The target was a DUF4351 domain-containing protein from Crocosphaera watsonii.

Target sequence: MFELADLKKTKVYQEALGEGEEKEAFKLVLMLLKTRFQDLSPALTEQIQGLSTEQLENLAIALLNFGSETDLRQWLEQYG

Starting minibinder: SERRRRRAARILFYFALYLALRFLADRGASEREREIVLRALREALRPEREMGDREKEAALERMIREVSQ

Computed backbone of the complex, before any changes:
Amino acid sequence: MFELADLKKTKVYQEALGEGEEKEAFKLVLMLLKTRFQDLSPALTEQIQGLSTEQLENLAIALLNFGSETDLRQWLEQYG
Amino acid sequence: SERRRRRAARILFYFALYLALRFLADRGASEREREIVLRALREALRPEREMGDREKEAALERMIREVSQ
């Protein structure tokens, strides 16, 4: 049975806790994006890494409506 | 501390969304997996409601609706 406490023991979760807030947010948002998209270019990844904690939170909410990588690129051009 | 609580809530928010998105993409996901994902989403929702973060609340409530279907 999967429990919330077991989620908190995951390597990704623990690594995020041990880093600064921007790196934590970046790793978790990247995880979300990889759930939606099979591949992200290094240029997009670098651009996302440069976002603030607030921008990353906004991206996490916006990505729920993305249908393709094109939507990500458009979002980054307007808000990135 | 308040900062530590906000950080914990943020991490839980991202992780609950991750589980929901994985569930929705998984054609073979079980009802037990659905229950687990819903529990994680509800656990993430509680602190966001307490802090009044309306955008994160709406996102989690949307995922609860989608996972429940």

All structures and effects on binding here are computed estimates, presumably reasonable but not measured.

Carrying R22Q, the binder formed a predicted interaction about as strong as that of the starting design. On binder helix 1, R22 had only grazed the target's T35, whereas glutamine rested against it. The closer contact brought no clear benefit, and the starting design remained the running best.

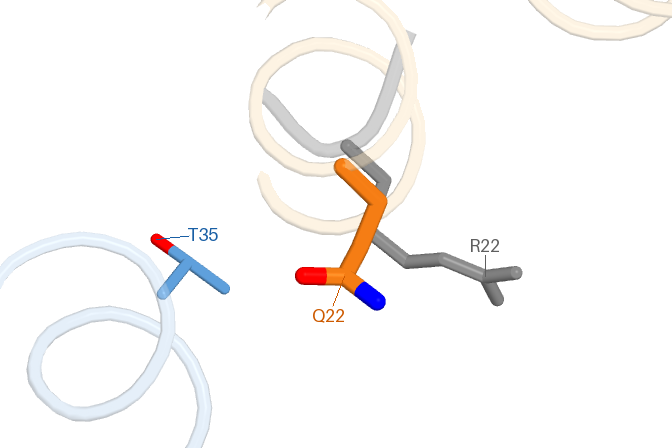
R22Q beside target T35, with the old side chain in gray, the new one in orange and the target in blue. These views use one predicted model apiece and draw its polar contacts as dashes; the text counts only contacts that most of the models share.

Y14N likely made the binder looser than the running best. On helix 1, Y14 had lain against the target's nonpolar A25, L28, V29 and A60. With asparagine, the binder could not be placed reliably. A small polar side chain probably suited this greasy patch poorly, and the swap was dropped.

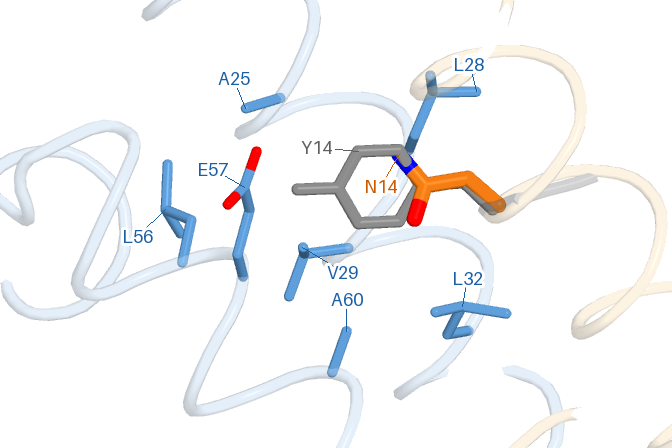
Y14N laid onto the earlier design's pose, near target A25, L28, V29 and A60.

Swapped into the running best, E43Y left predicted binding about the same and was not kept. The helix 2 glutamate had lacked a steady partner, while tyrosine reached the target's L4. Binder R10 and I11 lost some packing, however, which may have offset the gain.

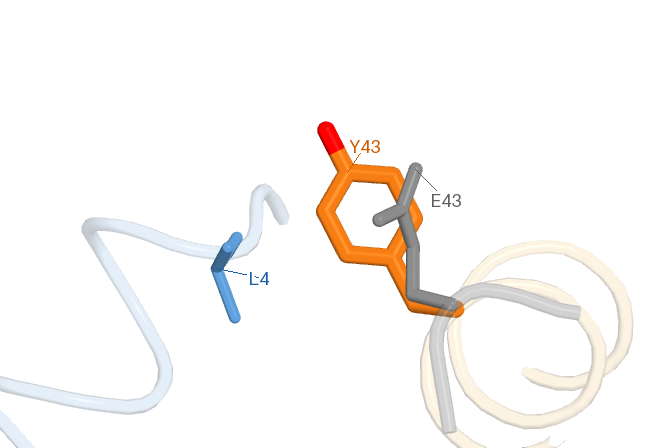
E43Y beside target L4.

Predictions placed the variant with R3I and E55D above the running best, and both swaps were carried forward. Isoleucine on helix 1 gave up a salt bridge to target E21. On helix 3, E55 had skimmed target N58 and I61, and the shorter aspartate skimmed only I61. Binder Y18 gained contact with target T35, but the contacts did not clearly explain the improvement.

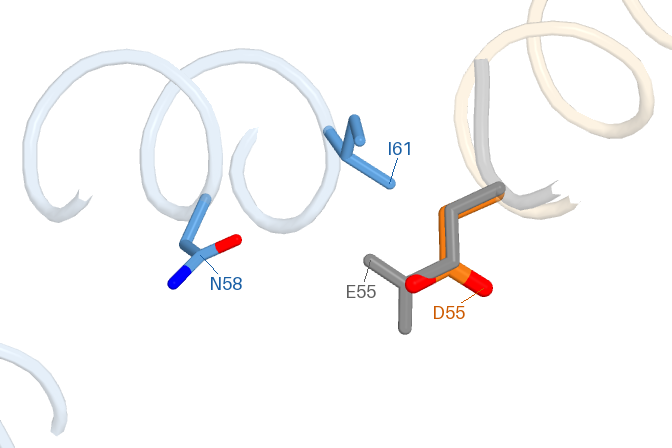
E55D near target N58 and I61.

Benchmarked against the running best, the variant with R32K and A59F ranked far lower for predicted binding and was discarded. R32 on helix 2 had only brushed target E3, while A59 on helix 3 had sat against target I61. No reliable complex emerged. Phenylalanine may have been too bulky for alanine's space, though neither swap was tested alone.

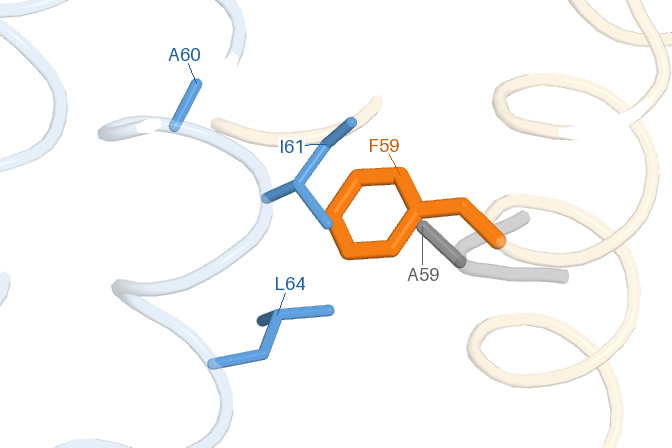
A59F near target A60, I61 and L64.

With L17F and I36Y, the binder's modelled interaction was weaker than that of the running best, so neither was kept. Phenylalanine on helix 1 met the same target residues as leucine, L32 and L64, while position 36 on helix 2 traded target E3 for M1 and F2. Other contacts formed too, but binder Y18 lost target T35 and binder L21 lost target L64. The larger rings may have disturbed their neighbors' fit.

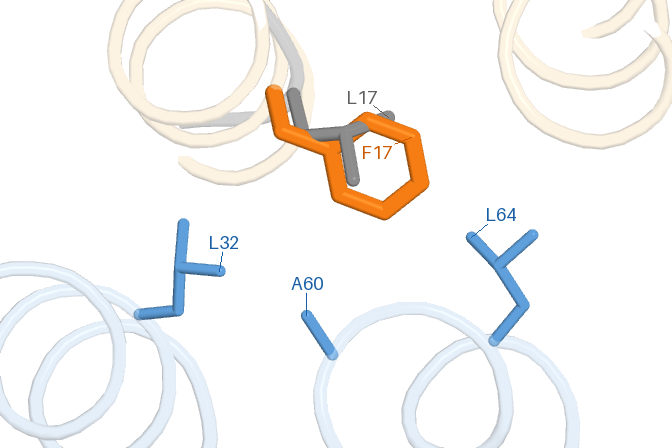
L17F among target L32, A60 and L64.

M63Q likely loosened binding relative to the running best and was set aside. Both side chains reached from helix 3 to target L64, but a polar amide was probably a poorer partner for leucine than methionine had been. Despite some new packing elsewhere, binder R10 lost its salt bridge to target E57, and binder Y18 left target T35.

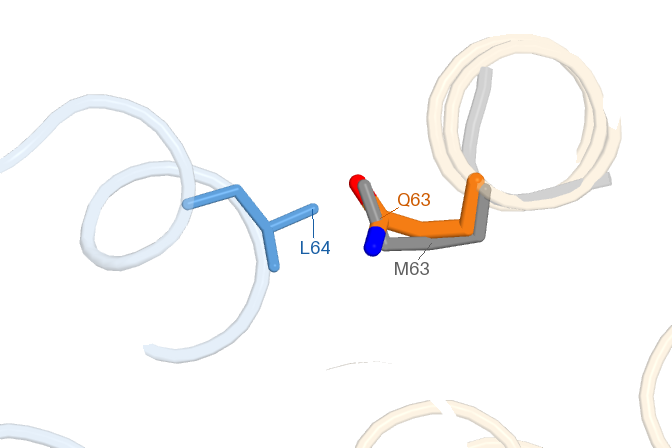
M63Q beside target L64.

Introduced into the running best, R7M and K56E severely impaired predicted binding and were dropped. R7 on helix 1 had formed a salt bridge with target E24 and a hydrogen bond to the backbone of target L17. K56 on helix 3 had paired with target E57. The variant had no dependable placement, plausibly because it removed two positive charges facing acidic residues and added a negative one.

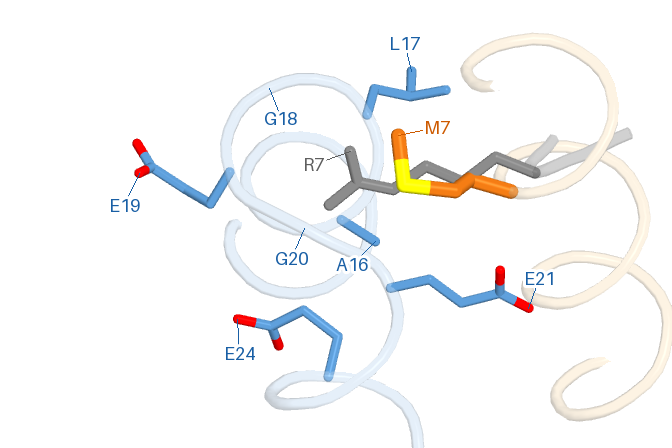
R7M near target L17, E21 and E24.

Computed scoring put Y14L above the running best, and the swap was kept. Leucine retained tyrosine's contacts with target A25 and L28, though not those with V29 and A60. Nearby, binder F13, F15 and L17 gained contact with target I61, V12 and A60, respectively. A smaller side chain that, unlike asparagine, was still hydrophobic may have let helix 1 settle more snugly.

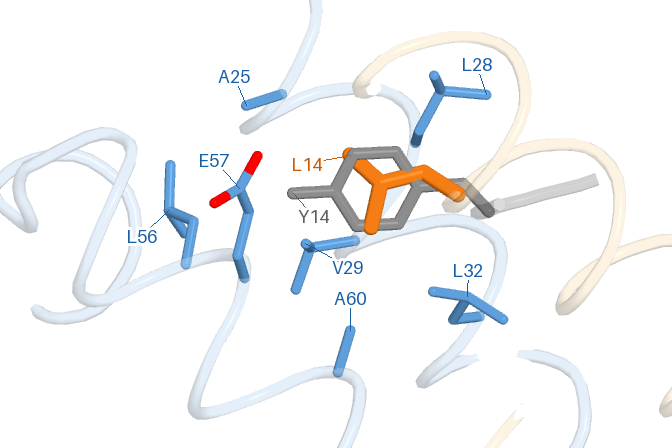
Y14L among target A25, L28, V29 and A60.

Compared with the running best, the I3R variant ranked higher for predicted binding and replaced it. Isoleucine had made no lasting contact, whereas the restored arginine lightly touched target E21. Binder R7 also gained contact with E21, and binder R62 no longer sat near the like-charged target R36. Positive charge probably suited this acidic region, suggesting that the earlier gain with E55D had not come from R3I, although position 14 had changed since.

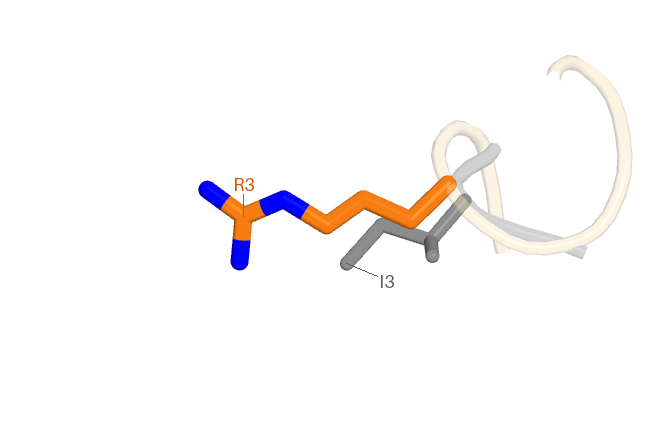
I3R, with no target residue close enough to be drawn.

Carrying R7Y and E43D, the binder formed a weaker predicted interaction than the running best, which stood. Tyrosine still leaned on target E21 but lacked arginine's salt bridge to E24 and its hydrogen bonds to the target backbone at L17 and E19. Position 43 lost only a faint touch on target L4, making R7Y the likelier cause, though it was not isolated.

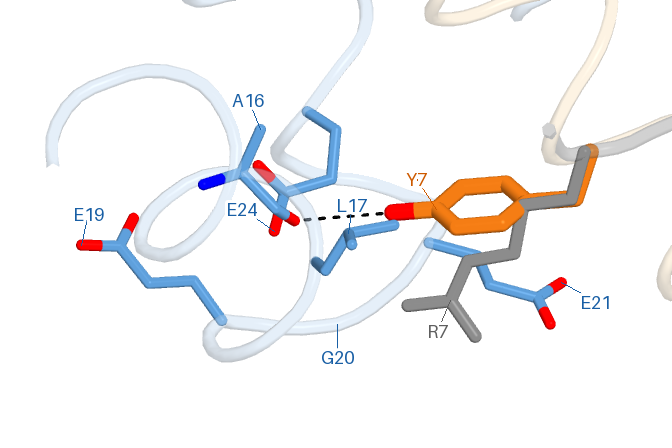
R7Y near target L17, E19, E21 and E24.

Together, I11V and F15K likely made the binder tighter than the running best, and both helix 1 swaps were adopted. I11 had contacted target Y13, L17 and E24, while valine met E24 and L28. F15 had contacted target L7, Y13 and L28, while lysine kept only L28, presumably through its hydrocarbon stem. Binder R3 gained a hydrogen bond to target Q14, and binder R7 lost its bonds to the target backbone. These changes, mostly losses, did not readily explain the gain.

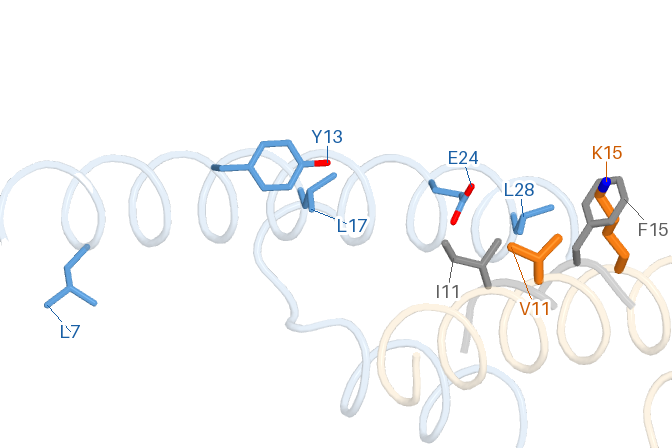
I11V and F15K near target L7, Y13, L17, E24 and L28.

Swapped into the running best, L14F and R62V sharply reduced expected binding and were rejected. Leucine had by then contacted target A25, L28 and V29, and phenylalanine added L32, L56, E57 and A60. On helix 3, valine lost arginine's hydrogen bonds to target N65 and the L64 backbone. Binder D53 also came near the like-charged target E57. The ring's extra contacts may have reflected crowding, consistent with leucine outranking tyrosine, but the two swaps were not separated.

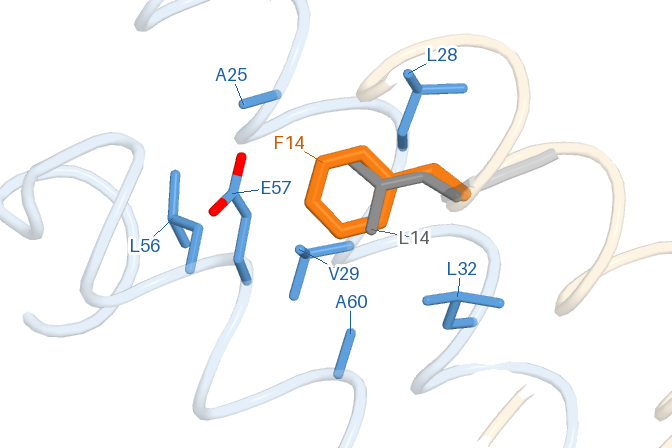
L14F among target A25, L28, V29, L32, L56, E57 and A60.

Modelling placed the variant with R3Q and R7F far below the running best, and it was not kept. Glutamine lost R3's hydrogen bond to target Q14 and salt bridge to E21. Phenylalanine stayed against target E21 but could not replace R7's salt bridge to E24. Neutral side chains appeared to complement these glutamates poorly.

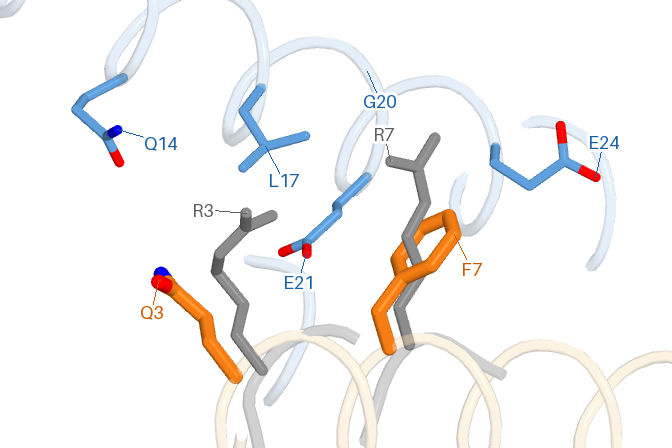
R3Q and R7F near target Q14, E21 and E24.

Set against the running best, the variant with R3V and K56R ranked far lower for predicted binding and was discarded. Valine lost R3's links to target Q14 and E21, while R56 kept the salt bridge to target E57 and added contact with I61. The binder shifted, and its R7 and R10 lost their salt bridges to target E24 and E21, respectively. Disruption of this charged network probably mattered, though either swap could have triggered it.

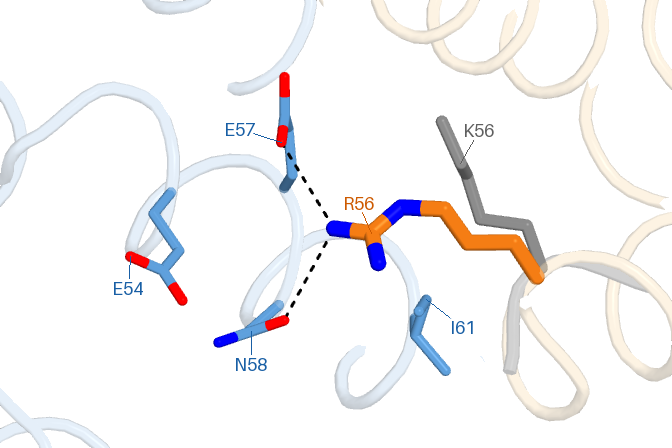
K56R near target E54, E57, N58 and I61.

With R62E, the binder's computed interaction roughly matched that of the running best, which stayed unchanged. Glutamate gave up arginine's contacts with target L64 and N65. Binder L17 gained target L64, while binder R3 lost its bond to target Q14. R62's hydrogen bonds thus seemed dispensable, hinting that L14F had been the more damaging half of its pair.

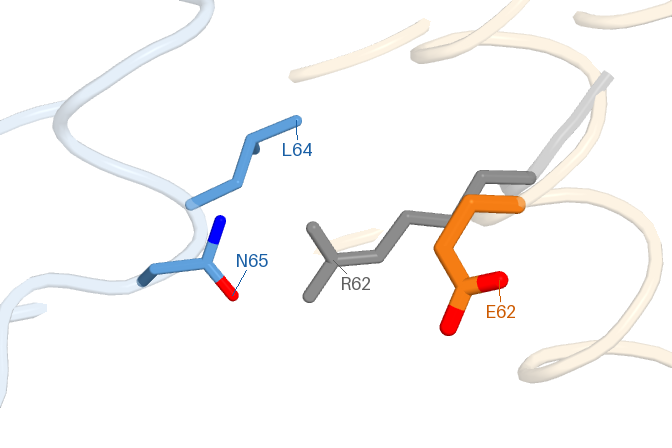
R62E beside target L64 and N65.

The best design overall carried I11V, Y14L, F15K and E55D, with R3 restored. It ranked far above the starting design for predicted binding, and its interface was modelled with confidence.

Final minibinder: SERRRRRAARVLFLKALYLALRFLADRGASEREREIVLRALREALRPEREMGDRDKEAALERMIREVSQ

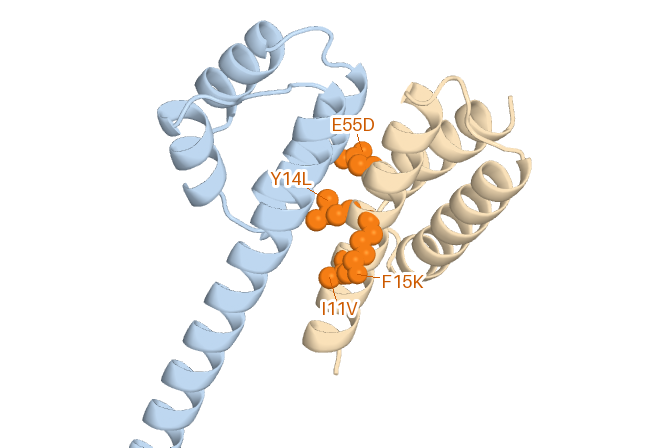
The whole final complex, with the target in pale blue, the binder in pale orange and side chains that differ from the start as orange spheres.

Against this target, the predictions favored a helix 1 that combined positive charge with a well-fitted hydrophobic face. Arginines at binder positions 3, 7 and 10 paired with target E21 and E24, while K56 on helix 3 paired with target E57. Binder position 14 did best with a medium-sized nonpolar side chain, leucine, against target A25, L28 and V29, and the adjacent V11 and K15 were favored as a pair. Binder F13, L17, Y18 and L21 extended this face over target M31, L32, T35, A60, I61 and L64. On helix 3, small A59 and nonpolar M63 met target I61 and L64.

The predictions argued against polar amides at binder positions 14 and 63. Less directly, paired swaps argued against removing the charge at 7 or 56 and against phenylalanine at 14, 17 or 59. Positions 22, 43 and 62 tolerated the single swaps tried. Overall, the predictions favored matched charges and suitably sized side chains over simply adding contacts.